# What an aspartate-studded patch on RsfS asks of an antibody

The residue to notice first in this site is an aspartate on a strand, charged but with leucine and valine close by. The target is the ribosomal silencing factor RsfS from Desulfomicrobiaceae, and the binder is an antibody Fv. Every structure and outcome below was computed, not measured, so experiments could tell a different story.

Target sequence: MENKMQEIVAWLDGKKGQDIVAMDVSGHTSLCDVVILVTALSARHAQAMAEDLGLYFRQHGWPVLGVEGMALGEWVLLDGGDVVVHVFVDEVRQRYNLEGMYAQAPRLWPRP

Starting design: VH: EVQLVESGGGLVQPGGSLRLSCAASGFPLRIHTMHWVRQAPGKGLEWVAYIRTIGSRTSYADSVKGRFTISADTSKNTAYLQMNSLRAEDTAVYYCARVLGKTTPGFDYWGQGTLVTVSS VL: DIQMTQSPSSLSASVGDRVTITCRASQSIYNALAWYQQKPGKAPKLLIYSASYLHSGVPSRFSGSRSGTDFTLTISSLQPEDFATYYCQQGYSKHLTFGQGTKVEIK

The two are predicted to dock like this:
Amino acid sequence: MENKMQEIVAWLDGKKGQDIVAMDVSGHTSLCDVVILVTALSARHAQAMAEDLGLYFRQHGWPVLGVEGMALGEWVLLDGGDVVVHVFVDEVRQRYNLEGMYAQAPRLWPRP
Amino acid sequence: EVQLVESGGGLVQPGGSLRLSCAASGFPLRIHTMHWVRQAPGKGLEWVAYIRTIGSRTSYADSVKGRFTISADTSKNTAYLQMNSLRAEDTAVYYCARVLGKTTPGFDYWGQGTLVTVSS
Amino acid sequence: DIQMTQSPSSLSASVGDRVTITCRASQSIYNALAWYQQKPGKAPKLLIYSASYLHSGVPSRFSGSRSGTDFTLTISSLQPEDFATYYCQQGYSKHLTFGQGTKVEIK
Repeated sequence: MENKMQEIVAWLDGKKGQDIVAMDVSGHTSLCDVVILVTALSARHAQAMAEDLGLYFRQHGWPVLGVEGMALGEWVLLDGGDVVVHVFVDEVRQRYNLEGMYAQAPRLWPRP
Repeated sequence: EVQLVESGGGLVQPGGSLRLSCAASGFPLRIHTMHWVRQAPGKGLEWVAYIRTIGSRTSYADSVKGRFTISADTSKNTAYLQMNSLRAEDTAVYYCARVLGKTTPGFDYWGQGTLVTVSS
Repeated sequence: DIQMTQSPSSLSASVGDRVTITCRASQSIYNALAWYQQKPGKAPKLLIYSASYLHSGVPSRFSGSRSGTDFTLTISSLQPEDFATYYCQQGYSKHLTFGQGTKVEIK
């Protein structure tokens, strides 16, 4: 998991993703083990990044169970099973505040 | 067509054991989180346990921890609930349910339930 | 565990009435709340997820809202098929919990 998370973070950074945060939510939800948040520069950037992220997962043999929010691109979710990646435009990220929701979860990225 | 079918319920004495099955069709169980939820006659809903095979995660309600074991056989697309040391308060209809998505746990598909009666 | 307190436990209403059911969480659960309808002898049916989103196939007379830790299910104009028991469920923690239910009966 640690190496997988670090590879995804590095990939998102290489795609110009902003304010990348990864949290270990395995003690806080049944849905996944790691949540990764990233801010896209625009809805079109979020759509492009999420589409390319899906291909990246498949190239590594990582599951892609679904993609949500692609039509509007303001909040695109890639469901990787044990890892879920949320791609937001900034104003939507601030409104939903998933970082606050998981404030008690261990921060994996950035390193404390 | 997504379908969940529970089986294995019946009458059992206190201290006894039963194994419930949840046969899934229309989707691969191995990539979903599956839950057991029970409902005592005339009462409300109570979450029992979940399994997510990706990441090998399970968890149990405090009322059943140590007595119940959830498992899955992905080759048969079936989840199981092994119930040991059964008590009268375990009497309920047992449902299996599938999680809708990853934003919040909501159960979009439920089986019809199987009745477990624990009585002397 | 997070306690979900539903009110009222039962209510009587007529076809066409506006019905409001509330659910209070014992701590913040953000928007991690679902609403279910259950008829006798049937499994629960998902109505609302993420506090306010209508599940596919659910009539638009159903709506959900949140104010802090208080969540509301509203039926704008009660129909004969809406006489049932309604449950809220938090999905914030690993240990999921349900409200005790609200039975909606014909007046």

Numbering runs sequentially along each chain. That aspartate is target Asp79. In the starting model, heavy-chain Lys102 formed a salt bridge with it, packed on target Leu31 and Val84, and hydrogen-bonded to the backbone of Leu31 and Gly81. A second acidic residue, target Asp33, sat on a loop and paired with heavy-chain Arg52 and Arg57. Nearby, heavy-chain Ile31 packed on target Leu65, and Ile54 on Gly81 and Asp82. The light chain covered the other side: Tyr30 and Tyr92 met target Gly100 and Met101, Tyr53 hydrogen-bonded to Tyr96, and Lys94 lay along Gly27, His28 and Thr29.

Each step below was compared with the template, meaning the best design so far.

## 1. Heavy-chain Arg52Gln

With this swap, predicted affinity was far lower, and the template stayed. Arg52, in CDR-H2, had bridged to target Asp33, hydrogen-bonded to the backbone of Ser30 and packed on Leu31 and Cys32. The model gave no reliable placement for Gln52. Glutamine is neutral, so losing the salt bridge is a likely part of the cost.

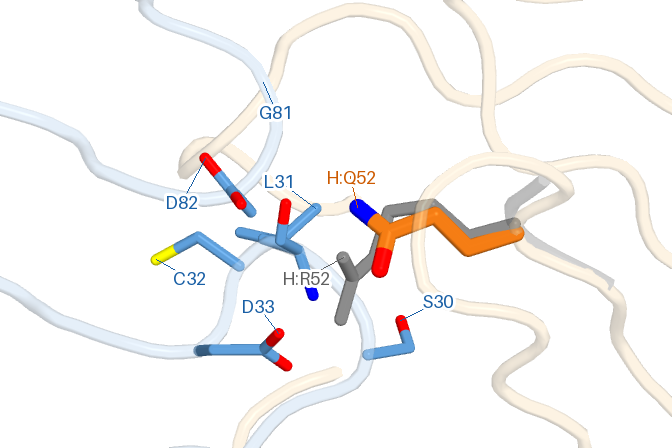
Heavy-chain Arg52Gln laid onto the earlier design's pose, with the old side chain in gray, the new one in orange and target residues including Ser30, Leu31, Cys32 and Asp33 in blue. Here and below, any dashes link polar atoms that lie close in one sampled model; only those that persist from model to model count as bonds in the text.

## 2. Heavy-chain Arg57Lys/Lys102Leu

The pair was predicted to destabilize the complex severely, so the template was kept. Arg57 had bridged to target Asp33, and Lys102, in CDR-H3, to Asp79. Neither new side chain could be placed with confidence. Leucine has no charge to offer Asp79, which may have hurt, but the two swaps can't be separated here.

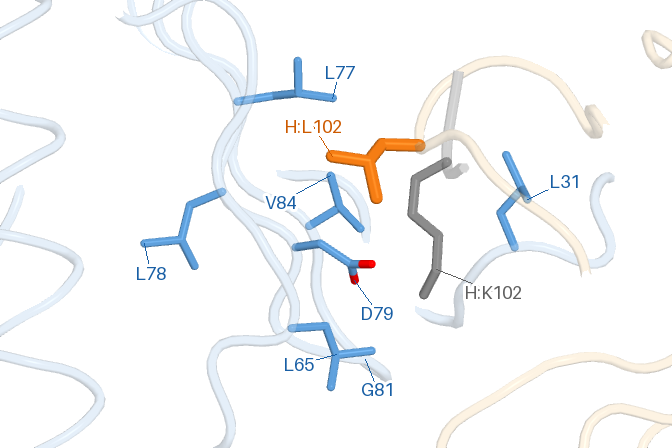
Heavy-chain Lys102Leu near target Leu31, Leu77, Asp79 and Val84.

## 3. Heavy-chain Lys102Trp

Predicted affinity fell by a large margin, and the template was unchanged. Lys102 had combined a salt bridge to target Asp79 with packing on Leu31 and Val84. The pose of Trp102 was too uncertain to read. Tryptophan brings plenty of nonpolar surface but no positive charge, which probably leaves Asp79 without its partner.

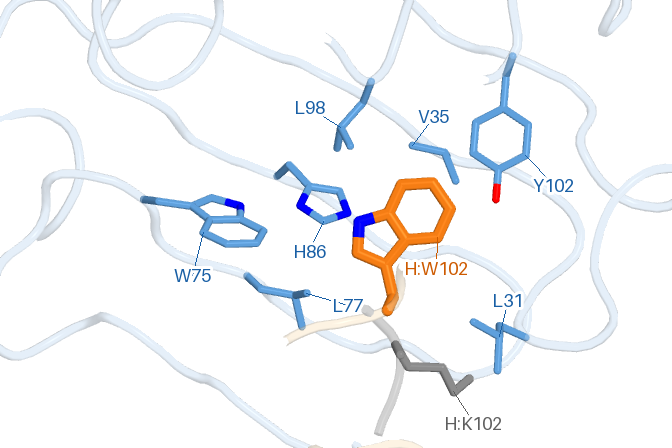
Heavy-chain Lys102Trp with target residues including Leu31, Trp75, Leu77 and His86.

## 4. Heavy-chain Thr103Glu

This swap was predicted to weaken binding greatly, and the template stood. Thr103, next to Lys102 in CDR-H3, had only grazed target Leu31 and Leu77. No dependable pose emerged for Glu103. A plausible reason is that a negative charge is poorly suited to a spot facing leucines.

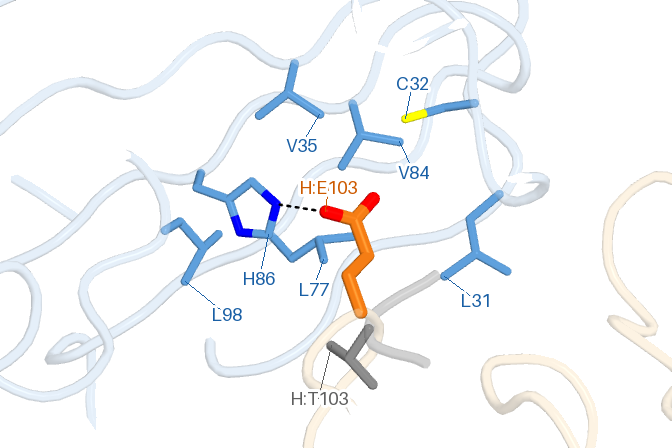
Heavy-chain Thr103Glu near target residues including Leu31, Leu77, Val84 and His86.

## 5. Heavy-chain Ile54Asn/Lys102Glu

Much lower predicted affinity followed, and neither swap was carried forward. Ile54, in CDR-H2, had packed on target Gly81 and Asp82, while Lys102 had bridged to Asp79. The new contacts could not be modelled reliably. Glutamate would put a negative charge near a negative aspartate, a likely source of repulsion, though the share due to Ile54Asn is unknown.

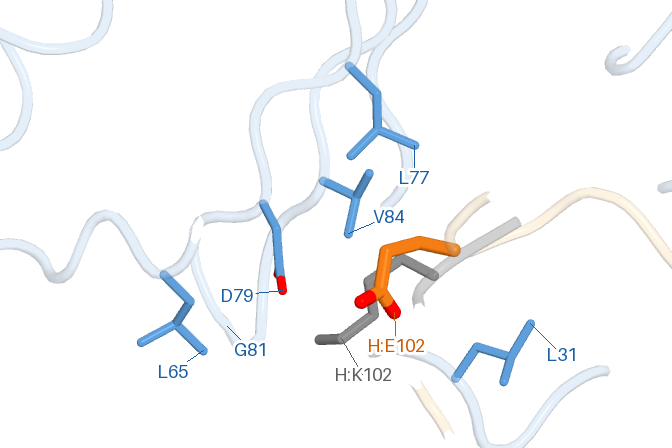
Heavy-chain Lys102Glu near target Leu31, Leu77, Asp79 and Val84.

## 6. Heavy-chain Thr103Asn/light-chain Ser93Arg

Predicted affinity was practically unchanged, and the template was retained. Asn103 made only light contact with target Leu31, Trp75, Leu77 and His86, much as Thr103 had with the two leucines. In CDR-L3, Arg93 packed on target His28, which Ser93 had only brushed. Heavy-chain Ile54 also picked up packing on Leu65. These extra contacts brought no visible predicted gain.

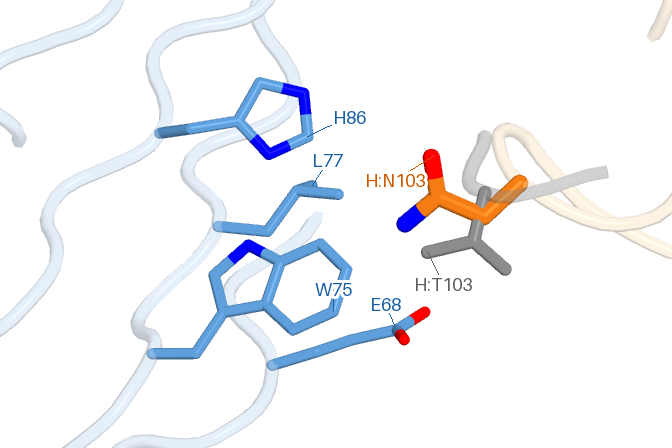
Heavy-chain Thr103Asn with target Glu68, Trp75, Leu77 and His86.

## 7. Heavy-chain Lys102Arg

Here predicted affinity decreased plainly, and the template remained. The lysine's salt bridge to target Asp79 and its hydrogen bonds to the backbone of Leu31 and Gly81 were the contacts at stake, and Arg102 had no trustworthy pose. Since arginine is also positive, charge alone doesn't explain the drop. Its larger head group may fit this spot less well.

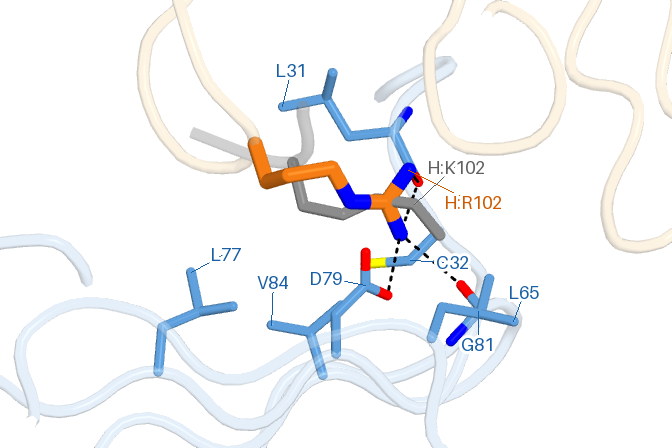
Heavy-chain Lys102Arg with target residues including Leu31, Leu77, Asp79 and Val84.

## 8. Heavy-chain Tyr50Ala/light-chain Tyr92Phe

Together these were predicted to destabilize the complex strongly, leaving the template in place. Tyr50, in CDR-H2, had packed on target Ser30. Tyr92, in CDR-L3, had packed on Met101 and hydrogen-bonded to its backbone. Neither replacement was placed confidently. Alanine gives up most of a large aromatic surface and phenylalanine lacks the hydroxyl, but which loss mattered more can't be told.

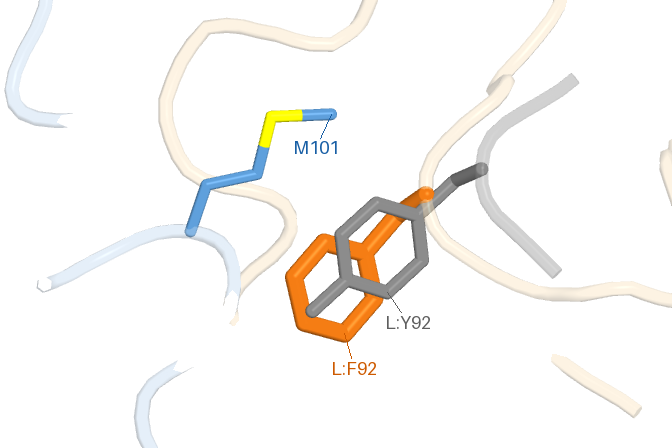
Light-chain Tyr92Phe beside target Met101.

## 9. Heavy-chain Lys102Val

A steep drop in predicted affinity came with this swap, and the template held. Lys102 had reached target Asp79 while also packing on Leu31 and Val84. The position of Val102 was unclear. Valine is short and uncharged, so it probably can't replace the salt bridge.

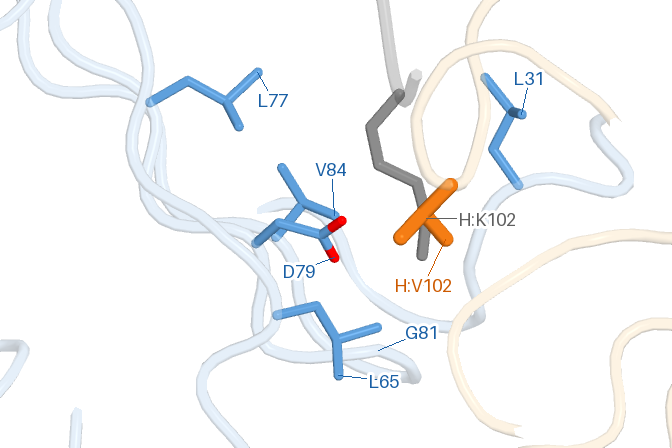
Heavy-chain Lys102Val laid onto the earlier design's pose, with target residues including Leu31, Asp79, Gly81 and Val84.

## 10. Heavy-chain Ile31Asn

Predicted affinity was higher, and this design became the new template. In CDR-H1, Asn31 still packed on target Leu65, as Ile31 had. Elsewhere on the heavy chain, Ile54 gained packing on Leu65 and Lys102 on Leu77. Those added nonpolar contacts may have helped, since the contact at position 31 itself hardly changed.

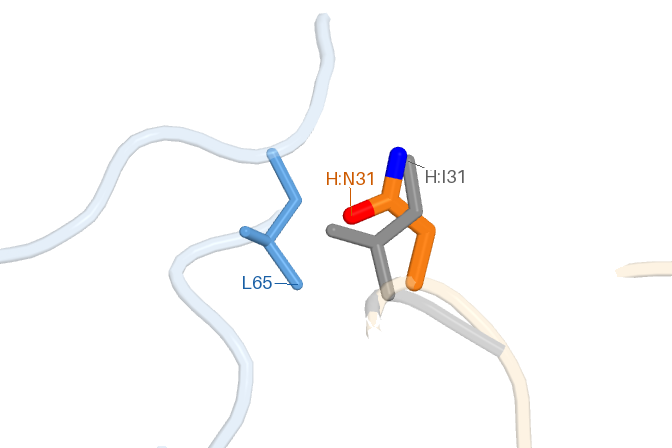
Heavy-chain Ile31Asn beside target Leu65, with the old binder laid onto the new pose.

## 11. Heavy-chain Arg52Lys/Pro105Arg

The model predicted far weaker binding, so the template with Asn31 stayed. Arg52 now hydrogen-bonded to the backbone of target Ser30 and Cys32 as well as bridging to Asp33, whereas Pro105 had no lasting contact. Neither new residue had a confident pose. Lysine keeps the positive charge but not arginine's broad head group, which may matter; the added Arg105 clouds the reading.

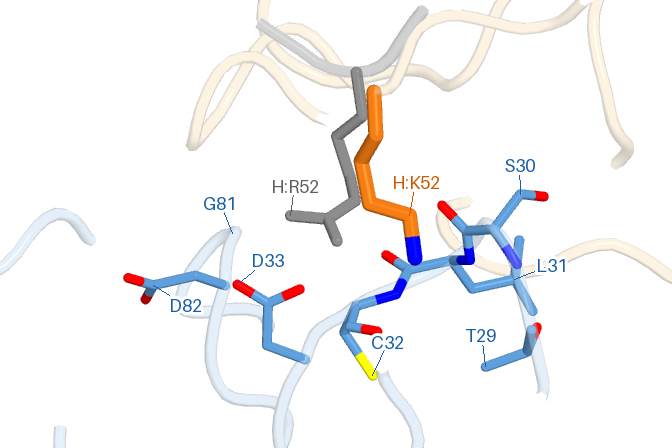
Heavy-chain Arg52Lys laid onto the earlier design's pose, with target residues including Ser30, Leu31, Cys32 and Asp33.

## 12. Heavy-chain Arg52Glu/Lys102Tyr

Predicted affinity collapsed, and the template was kept. Arg52 had bridged to target Asp33 and Lys102 to Asp79, with Lys102 also packing on Leu31, Leu77 and Val84. The variant's contacts could not be read with confidence. Both swaps remove a positive charge facing an aspartate, a probable cause, although their separate costs are unknown.

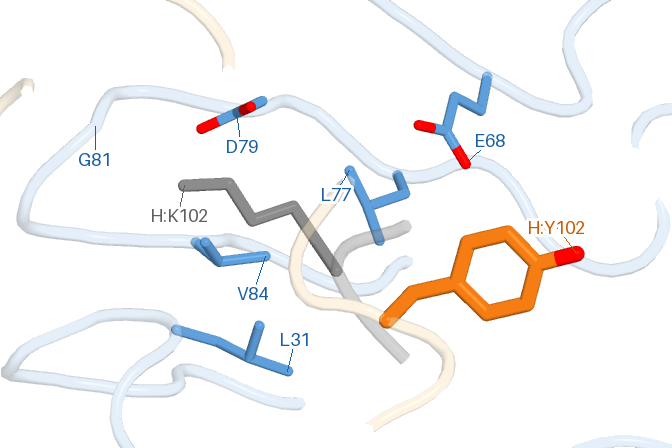
Heavy-chain Lys102Tyr laid onto the earlier design's pose, with target residues including Leu31, Leu77, Asp79 and Val84.

## 13. Heavy-chain Thr103Leu

This one came out level in predicted affinity, and the template did not change. Thr103 had packed on target Trp75; Leu103 packed on both Trp75 and Leu77. Meanwhile, heavy-chain Thr33 lost its packing on Ser30 and Val99 its packing on Leu31. The local gain may have been offset by those losses.

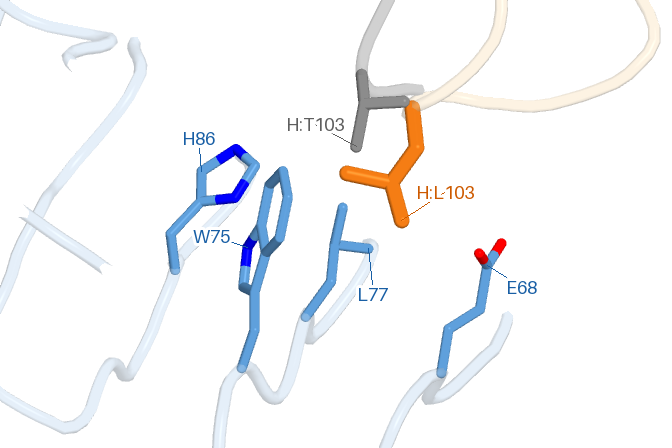
Heavy-chain Thr103Leu with target Glu68, Trp75, Leu77 and His86.

## 14. Heavy-chain Thr104Ile

No meaningful shift in predicted affinity appeared, so the template was retained. Thr104, in CDR-H3, had just grazed target Met101, and Ile104 had no lasting target contact. Heavy-chain Thr33 also lost its packing on Ser30. A residue this loosely engaged probably has little influence.

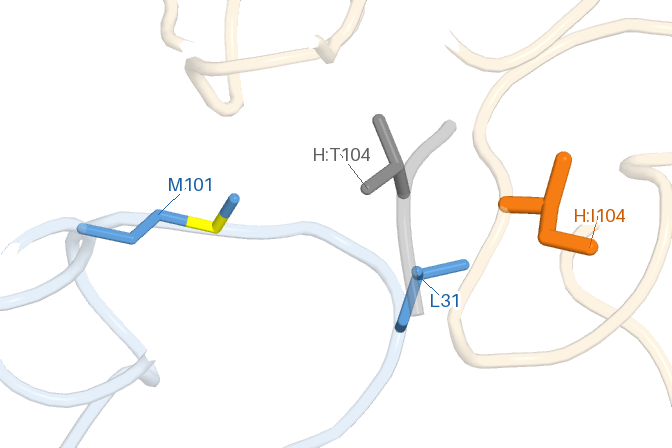
Heavy-chain Thr104Ile with target Leu31 and Met101.

## 15. Heavy-chain Thr33Val/light-chain Ala32Asn

The pair was predicted to stabilize the complex, and both swaps entered the template. In CDR-H1, Val33 kept the packing on target Ser30 but lost the hydrogen bond Thr33 had made to that residue's backbone. In CDR-L1, position 32 touched Met101 only lightly before and after. Heavy-chain Val99 and Lys102 also lost packing on Leu31 and Leu77. The contacts don't explain the improvement, nor show which swap was responsible.

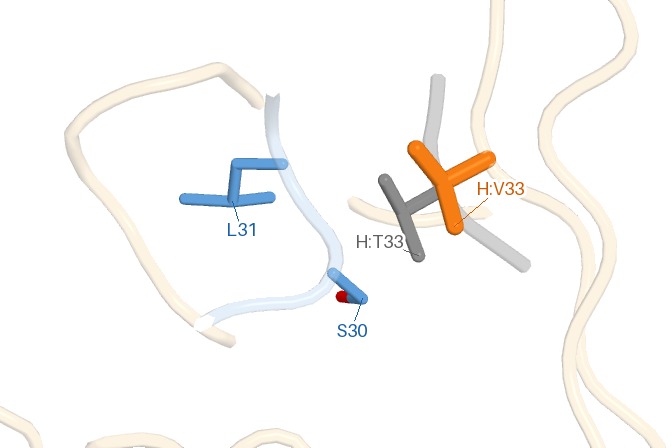
Heavy-chain Thr33Val with target Ser30 and Leu31.

## 16. Heavy-chain Thr53Gln/Thr103Val

Predicted affinity increased, and the pair was carried forward. Position 53, in CDR-H2, had no lasting target contact with either residue. Thr103 had lightly touched target Trp75, Leu77 and His86, while Val103 packed on Trp75. Val33 lost its packing on Ser30. Nonpolar contact with the tryptophan is a reasonable explanation, but Thr53Gln can't be ruled out as a contributor.

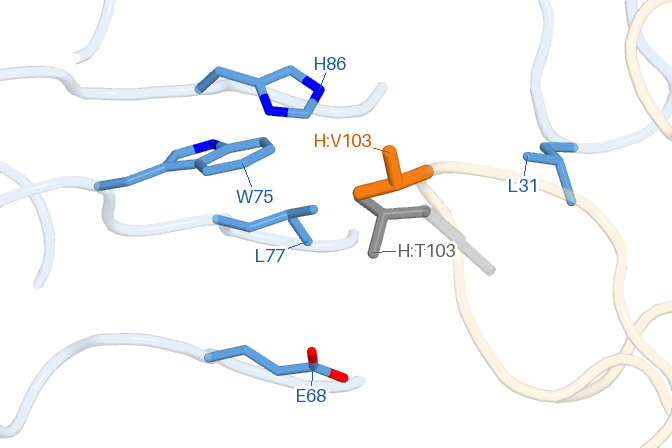
Heavy-chain Thr103Val with target residues including Leu31, Trp75, Leu77 and His86.

## 17. Heavy-chain Val103Leu/Thr104Ser

Predicted affinity held steady, and the template stayed as it was. Leu103 kept the packing on target Trp75 and added Leu77. Thr104 had brushed Leu31, and Ser104 had no lasting contact. Extra nonpolar reach at 103 again brought no clear predicted benefit, at least in this combination.

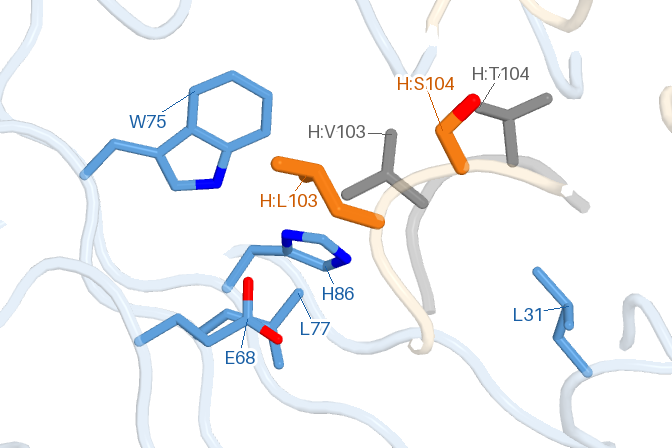
Heavy-chain Val103Leu/Thr104Ser with target residues including Leu31, Trp75, Leu77 and His86.

## 18. Heavy-chain Arg52Tyr

This swap was predicted to destabilize the complex badly, and the template was left alone. Arg52 had held its salt bridge to target Asp33, its hydrogen bond to the backbone of Ser30 and its packing on Leu31 and Cys32. Tyr52 had no dependable pose. Tyrosine is large enough to pack but carries no positive charge for Asp33, a likely weakness.

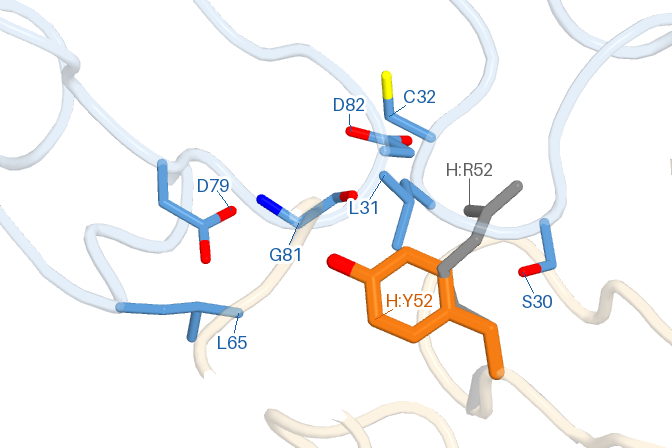
Heavy-chain Arg52Tyr laid onto the earlier design's pose, with target residues including Ser30, Leu31, Cys32 and Asp79.

## The overall best

The best design was the template from step 16. It carries heavy-chain Ile31Asn, Thr33Val, Thr53Gln and Thr103Val plus light-chain Ala32Asn, and its predicted affinity is far higher than the starting design's. Confidence in the modelled interface is moderate.

Final design: VH: EVQLVESGGGLVQPGGSLRLSCAASGFPLRNHVMHWVRQAPGKGLEWVAYIRQIGSRTSYADSVKGRFTISADTSKNTAYLQMNSLRAEDTAVYYCARVLGKVTPGFDYWGQGTLVTVSS VL: DIQMTQSPSSLSASVGDRVTITCRASQSIYNNLAWYQQKPGKAPKLLIYSASYLHSGVPSRFSGSRSGTDFTLTISSLQPEDFATYYCQQGYSKHLTFGQGTKVEIK

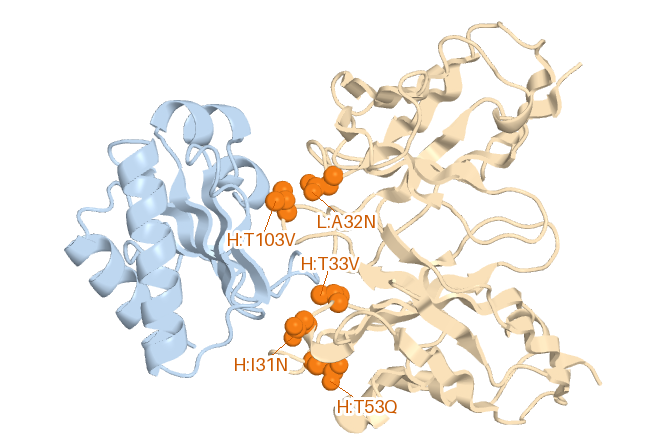
The whole final complex, with the target in pale blue, the binder in pale orange and the side chains that differ from the start as orange spheres.

## What this target wants from a binder

The predictions favor two positive anchors on the heavy chain. At position 102, they favor lysine, which faces target Asp79 amid Leu31, Leu77 and Val84. Tryptophan and valine were far worse alone, and even arginine was worse; leucine, glutamate and tyrosine failed only alongside other swaps. At position 52, they favor arginine facing Asp33. Glutamine and tyrosine were far worse alone, while lysine and glutamate were tested only in losing pairs. Arg57 also bridges to Asp33, but its importance was never isolated.

Position 103 suits a modest nonpolar side chain near target Trp75. Valine arrived in a winning pair, leucine made no clear difference, asparagine was tolerated in its pair, and glutamate was far worse. Avoid a negative charge there. Position 104 appears permissive.

At position 31, asparagine was favored over isoleucine beside Leu65. Val33 and light-chain Asn32 improved the prediction only as a pair, so their credit is shared. Keeping heavy-chain Tyr50 and light-chain Tyr92 is the cautious choice, since changing both together was costly. Above all, the predictions advise against giving up the positive charges that face the two aspartates.